# Reading a minibinder interface, mutation by mutation

The target site, on an ASCH domain-containing protein from Lachnospiraceae, mixes charged side chains with nonpolar patches. A binder must cover those patches without stranding a charge. Every structure and binding outcome here is computed, not measured.

Target: MGIGVNLDDLTDEISRQLSEQGKKDLLEEFRNPKKRIHLALCREPYIQYMISGSKTIESRITKKKCIPYGKVEKDDLVILKQTGGPVLAVFSVNKVYSYETRFFSLDKIRKTYQKQLCIHDDWWERKKDAGYATLLEIREIAALKPISLSLYKNRQSWIILREREKRI

Starting binder: SLSPEDKALEAKLSAEAAALFKEYTPIMKKFMVKFNKYESLVSKYQAGEKDKVSEEEIDEAYKEMMVYLKQADPLFDKIEAIEYKRPN

Predicted complex (target, then binder):
């Protein structure tokens, strides 16, 4: 039987797990009201690749300009949820790279970042018509005991769960 | 807020996704076992234990993990399709 967790319960549960793991830097940033907290839906195996350290850049590559393009900053937190499944990890952002592919092509992005992106070849073909790319370099990641999240009703692959203090 | 029709659709889609995850999860557990073996071999090779770990062993471990990912991907494609059908 799964237990649904709302946003307030999600942040409390992540904080509890980070504290148990001794992830002091992540916990401090998670509590920093000047940085956003994001929720990202991901396909496996890419969450596991990030947890292992094989994948050091997470990306959103889209046809149209949309979130998270222009909406992520250094030290923001990204909660990783398996699409249709549980929350499995959280990471802090070290650096953001934003591209329009008409000026910095998808082929150049692939050649520049493929090692860090750790993305399988067939995925690149699926994205051949992309117009925008947001790449997030990972500073620190923590694997979490799985958390069931009822917020999947929103259906968006990326949402901002907590906006920066200045914008609220 | 969901209408009664949307609540019924949501329940149906959730049951379909649960069945797919029941099939997907054991395949991904096997993938993770093979991935951990692959990562261990790569780590030893990069650390200079080349007389204990060969490139052929690494290549074989990679192929073994990818067999399971190939089995899992079509199931995940169906799970993703369900997410696009869910009511607001």
């Amino acid at each position: 039987m799964g237990i649904g967790v709302n946003l307030d319960d999600l942040t409390d549960e992540i904080s509890r797990q980070l504290s148990e793991q001794g992830k002091k830097d992540l916990l401090e940033e998670f509590r920093n009201p000047k940085k956003r907290i994001h929720l990202a839906l991901c396909r496996e195996p890419y969450i596991q690749y990030m947890i292992s350290g094989s994948k050091t850049i997470e990306s959103r590559i889209t046809k149209k300009k949309c979130i998270p393009y222009g909406k992520v900053e250094k030290d923001d937190l990204v909660i990783l949820k398996q699409t249709g499944g549980p929350v499995l990890a959280v990471f802090s952002v070290n650096k953001v790279y934003s591209y329009e592919t008409r000026f910095f092509s998808l082929d150049k992005i692939r050649k520049t970042y493929q090692k860090q992106l750790c993305i399988h070849d067939d995925w690149w073909e699926r994205k051949k018509d992309a117009g925008y790319a947001t790449l997030l370099e990972i500073r620190e990641i923590a694997a979490l005991k799985p958390i069931s999240l009822s917020l999947y009703k929103n259906r968006q692959s990326w949402i901002i769960l907590r906006e920066r203090e200045k914008r609220i | 807020s969901l209408s009664p029709e949307d609540k019924a659709l949501e329940a149906k889609l959730s049951a379909e996704a649960a069945a797919l995850f029941k099939e997907y999860t054991p395949i991904m557990k096997k993938f993770m076992v093979k991935f951990n073996k692959y990562e261990s071999l790569v780590s030893k090779y990069q650390a200079g234990e080349k007389d204990k770990v060969s490139e052929e062993e690494i290549d074989e471990a990679y192929k073994e993990m990818m067999v399971y990912l190939k089995q899992a991907d079509p199931l995940f494609d169906k799970i993703e399709a369900i997410e696009y059908k869910r009511p607001n």

Each mutant is built from and compared with the baseline, the best design so far. Mutations are always in the 88-residue binder.

## Mutant 1

In helix 2, F35 rests on target Y49 and S52. In helix 3, F76 and E80 meet target R43 and T83. How does the F35T/F76Y/E80D mutant bind?

Prediction: More weakly than the baseline, with no reliable pose. A shorter acid may struggle to reach R43, but no mutation is isolated.

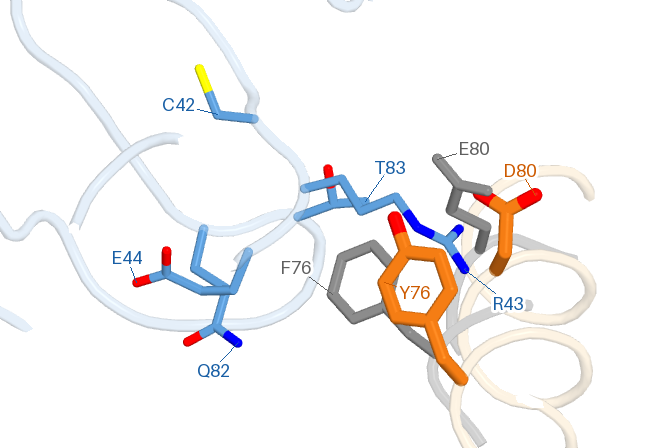
F76Y and E80D overlaid on the earlier pose near target R43 and T83, with old side chains gray, new ones orange and target residues blue. Each close-up shows one of several predicted models, with close polar atoms joined by dashes; some don't hold up in repeat predictions, and the text doesn't count them.

## Mutant 2

E39 hydrogen-bonds to target S54, M66 lies against target H120, and loop residue R86 grazes target R155. Does E39L/M66Y/R86L disrupt association?

Prediction: Yes, association is disrupted. The placement is too uncertain for contacts to explain why.

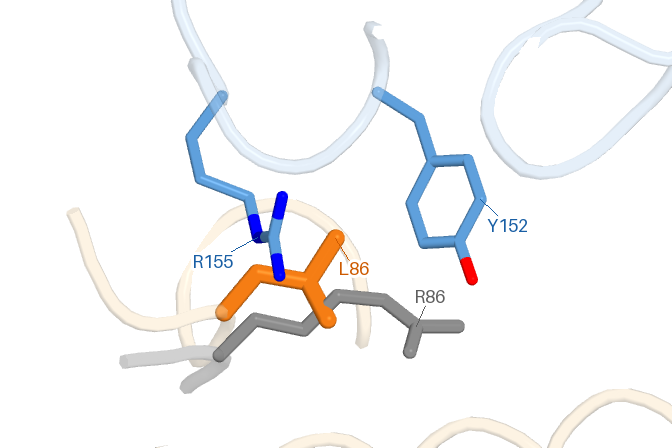
R86L overlaid on the earlier pose near target Y152 and R155.

## Mutant 3

E39 bonds to target S54, while E83 in helix 3 covers target T83 and G84. What is the binding consequence of E39R/E83K?

Prediction: Reduced binding, without a dependable pose. Reversing both charges may be costly at a site bearing several basic residues.

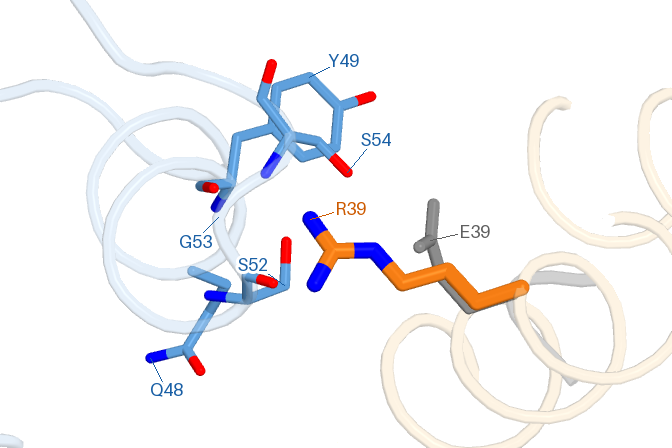
E39R overlaid on the earlier pose near target Y49 and S54.

## Mutant 4

M32 in helix 2 contacts target Q48, and F76 contacts target R43, Q82 and T83. How does M32L/F76Y bind?

Prediction: About as the baseline does, which stays. Leucine keeps the Q48 contact, and tyrosine hydrogen-bonds to the target backbone at C42 and T83. This tolerance shifts suspicion in mutant 1 toward F35T or E80D.

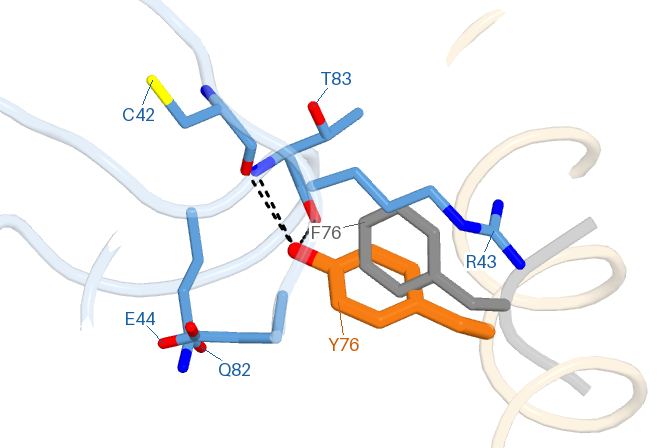
F76Y beside target C42, R43 and T83.

## Mutant 5

In helix 2, F21 touches target Q82 and G84, and M28 touches target P45. F76 lies against target R43. Does F21Y/M28I/F76K disrupt association?

Prediction: Yes, and no convincing pose emerges. Lysine might be repelled by R43, though the other mutations could contribute.

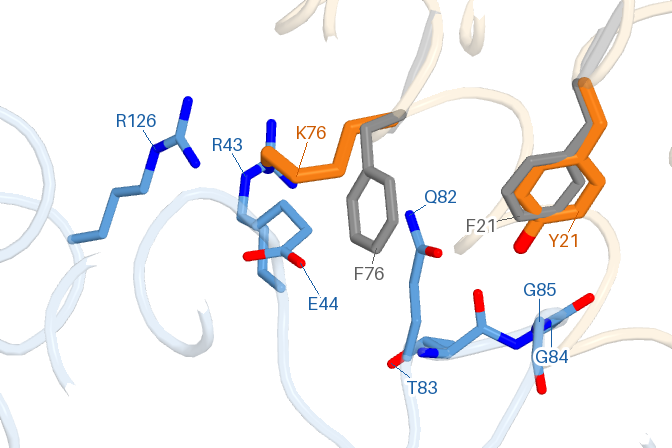
F21Y and F76K overlaid on the earlier pose near target R43, Q82 and G84.

## Mutant 6

L69 in helix 3 covers target P45 and H120, E83 meets target T83 and G84, and R86 skims target R155. What follows from L69E/E83M/R86Q?

Prediction: Reduced binding, with the pose unresolved. Burying a carboxylate against proline is one plausible cost.

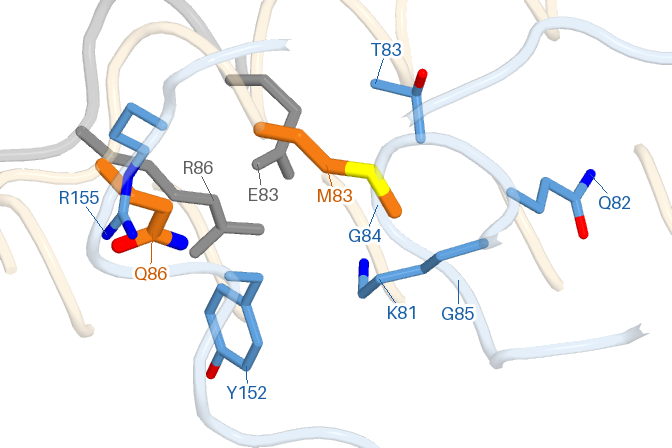
E83M and R86Q overlaid on the earlier pose near target T83, G84 and R155.

## Mutant 7

Loop residue S14 has no steady partner, Y24 in helix 2 brushes target E44 and Q82, and F35 contacts target Y49 and S52. How does S14P/Y24W/F35A bind?

Prediction: More tightly, so it becomes the baseline. The binder shifts, and its A35 meets target P45 and makes a backbone hydrogen bond with Y49. Binder M32 gains target E44 and P45, while W24 only grazes the target. The smaller alanine may permit this reseating, but credit cannot be assigned.

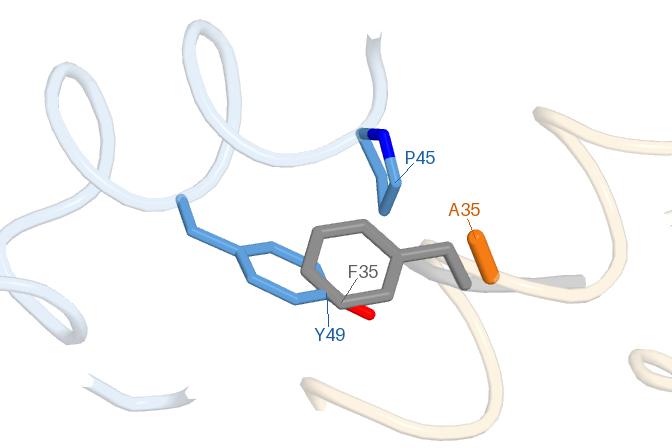
F35A near target P45 and Y49, with the old binder overlaid on the new pose.

## Mutant 8

F21 now touches target G84, F31 in helix 2 touches target P45, and A35 meets target P45 and Y49. Does F21Y/F31H/A35F disrupt association?

Prediction: No, association is promoted, and all three mutations carry forward. The pose shifts again. Binder Y21 hydrogen-bonds to the target's T83 backbone, and H31 to target Y49. The restored F35 spans target Y49, S54, C118 and H120. Rings that both pack and hydrogen-bond plausibly suit this partly polar surface.

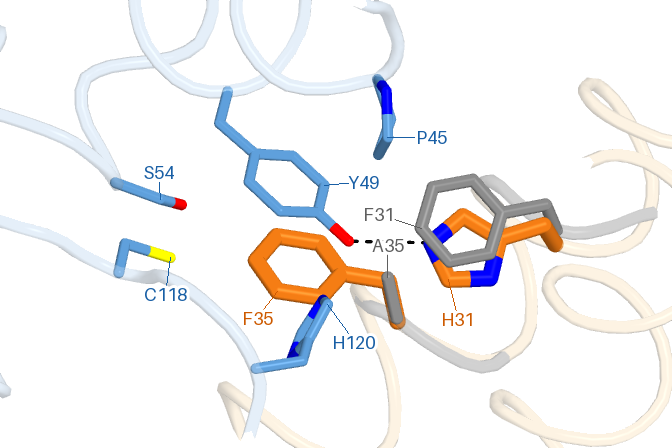
A35F and F31H near target P45, Y49 and C118, with the old binder overlaid on the new pose.

## Mutant 9

F76 lies on target R43, E44 and T83. E83 touches target L41 and T83 and bonds to the G84 backbone. What is the consequence of F76S/E83D?

Prediction: Enhanced binding, making this the baseline. Binder D83 keeps the backbone bond, meets target Y152 and forms a salt bridge with K81. Binder S76 hardly reaches target R43, against which binder E80 now packs. Better charge pairing may explain the joint gain.

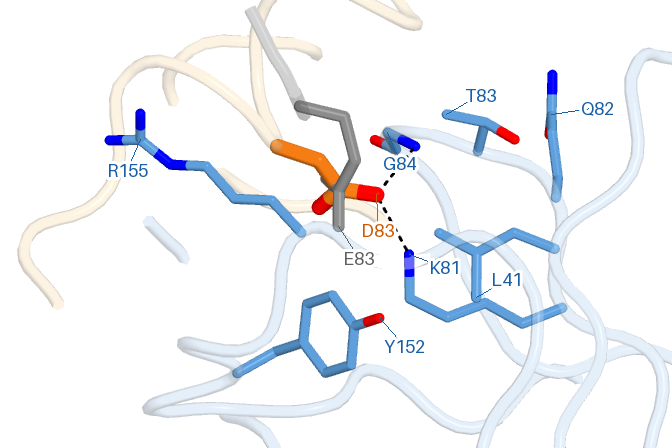
E83D among target K81, G84 and Y152.

## Mutant 10

Q46 in helix 2 grazes target K115, M65 in helix 3 grazes target H120, and L69 covers target P45. How does Q46D/M65Q/L69F bind?

Prediction: Far more weakly. Binder F69 adds target Y46 and H120, while D46 has no steady partner and Q65 only skims the target. Binder M28 and E80 lose some packing, but the contacts hardly explain so large a drop.

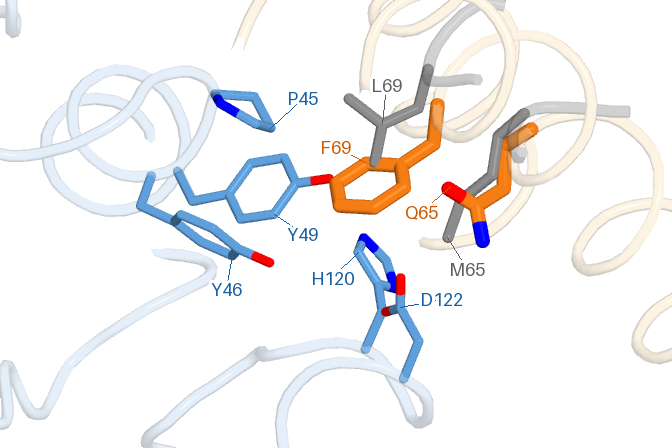
L69F and M65Q near target P45, Y46 and H120.

## Mutant 11

E39 and Q46 only brush target S54 and K115, respectively. Does E39Y/Q46D disrupt association?

Prediction: No, association is essentially unaffected, and the baseline stands. Tyrosine bonds to the S54 backbone, and aspartate pairs with K115. These edge contacts may merely replace interactions with water.

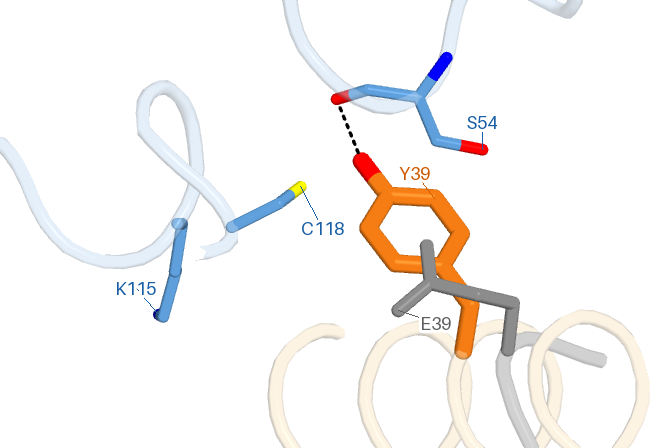
E39Y near target S54 and C118.

## Mutant 12

E10 in helix 1 has no steady partner, K70 in helix 3 pairs with target D122, and terminal N88 skims target K153 and R155. What follows from E10H/K70H/N88R?

Prediction: Roughly unaltered binding, so nothing is kept. Binder H70 loses the salt bridge, and H10 and R88 make no lasting contact. That bridge therefore seems dispensable.

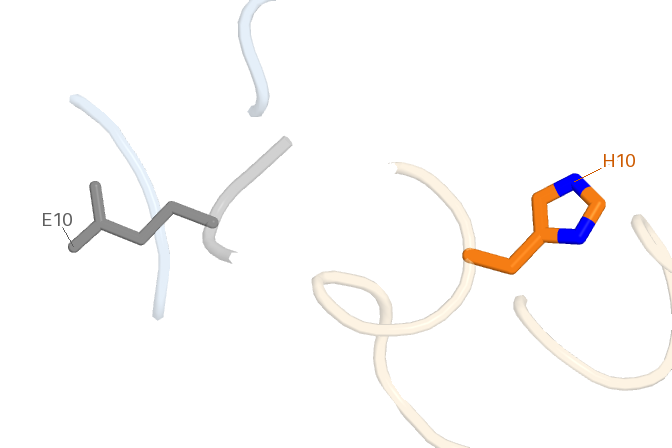
E10H, with the old binder overlaid on the new pose and no target residue close enough to draw.

## Mutant 13

E10 lacks a partner, E39 grazes target S54, and L69 covers target P45. How does E10V/E39Y/L69F bind?

Prediction: Much as the baseline does, which remains. Binder Y39 rests on S54, and F69 again adds target Y46 and H120. With Q46D and L69F each tolerated elsewhere, M65Q or the combination becomes the suspect in mutant 10.

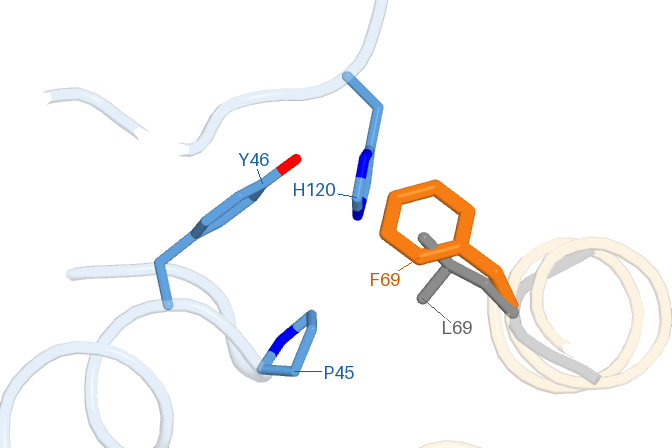
L69F against target P45, Y46 and H120.

## Mutant 14

E16 in helix 2 has no steady contact, while D73 and E80 in helix 3 both form salt bridges with target R43. Does E16K/D73E/E80N disrupt association?

Prediction: Yes, severely. The pose shifts and both bridges vanish, leaving binder E73 near the like-charged target D122. Pairing with R43 probably depends on side-chain length as well as charge.

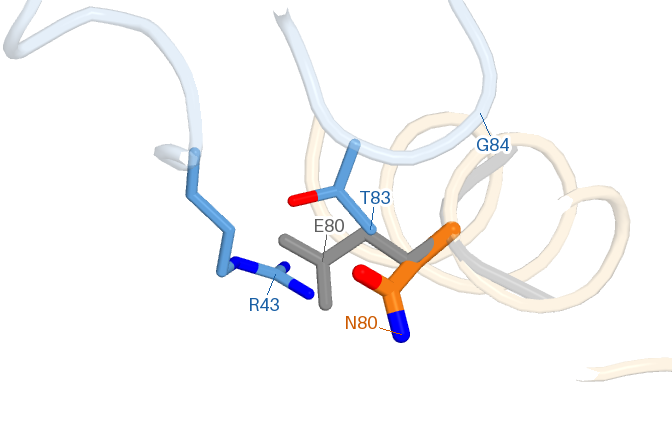
E80N near target R43 and T83.

## Mutant 15

E10 has no partner, E80 pairs with target R43, and N88 brushes target K153 and R155. What is the consequence of E10D/E80L/N88Q?

Prediction: Reduced binding. Leucine retains target T83 but cannot pair with R43. That is the likeliest cause, since the other new residues make only glancing contacts.

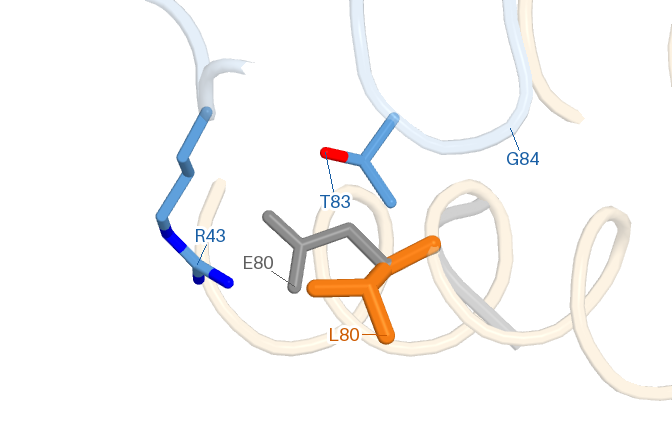
E80L near target R43 and T83.

## Mutant 16

A11 in helix 1 has no steady partner, E39 skims target S54, and loop residue P87 skims target K153. How does A11D/E39D/P87N bind?

Prediction: About as the baseline does, so it is not adopted. Binder D39 hydrogen-bonds to S54, and N87 to the target's N154 backbone. Exposed bonds like these apparently add little.

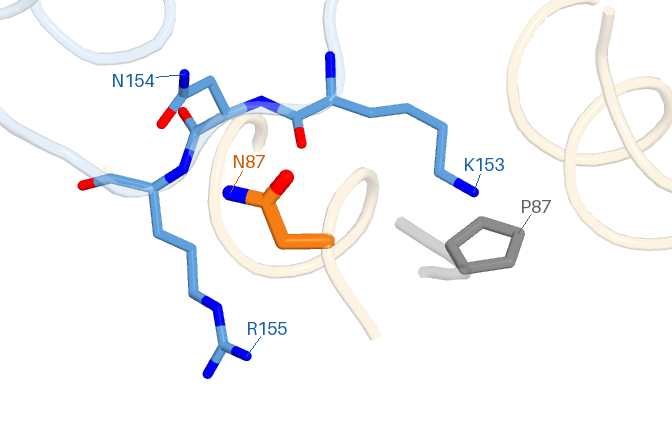
P87N near target K153 and N154, with the old binder overlaid on the new pose.

## What the target wants

The best design is mutant 9, predicted to bind far better than the start. It carries S14P, F21Y, Y24W, F31H, F76S and E83D.

Final binder: SLSPEDKALEAKLPAEAAALYKEWTPIMKKHMVKFNKYESLVSKYQAGEKDKVSEEEIDEAYKEMMVYLKQADPLSDKIEAIDYKRPN

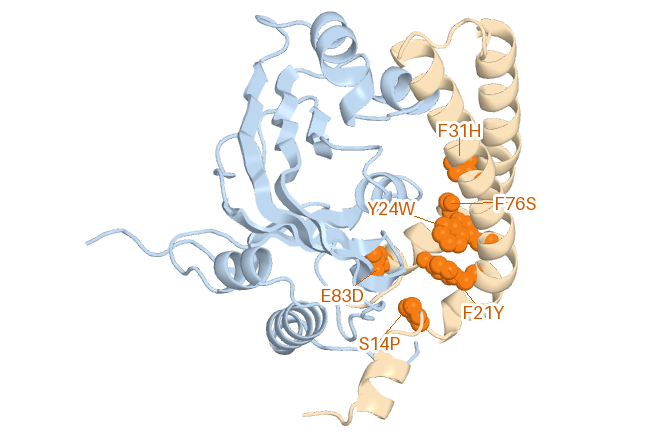
The final complex, with the target pale blue, the binder pale orange and side chains differing from the start as orange spheres.

The predictions favor acids on helix 3: D73, D77 and E80 around target R43, and D83 facing target K81. Binder position 76 can be small.

They also favor nonpolar cover for target P45 and Y49 from binder M28, M32, F35 and L69, supported by W24 against target E44 and Q82. Rings with polar groups suit binder positions 21 and 31, which hydrogen-bond to target Q82 and Y49.

Avoid disturbing the acids around R43, and be wary of lysine at binder positions 76 or 83, glutamate at 69 and glutamine at 65, although each is tested only in combination. Extra polar contacts at the rim bring no clear predicted gain.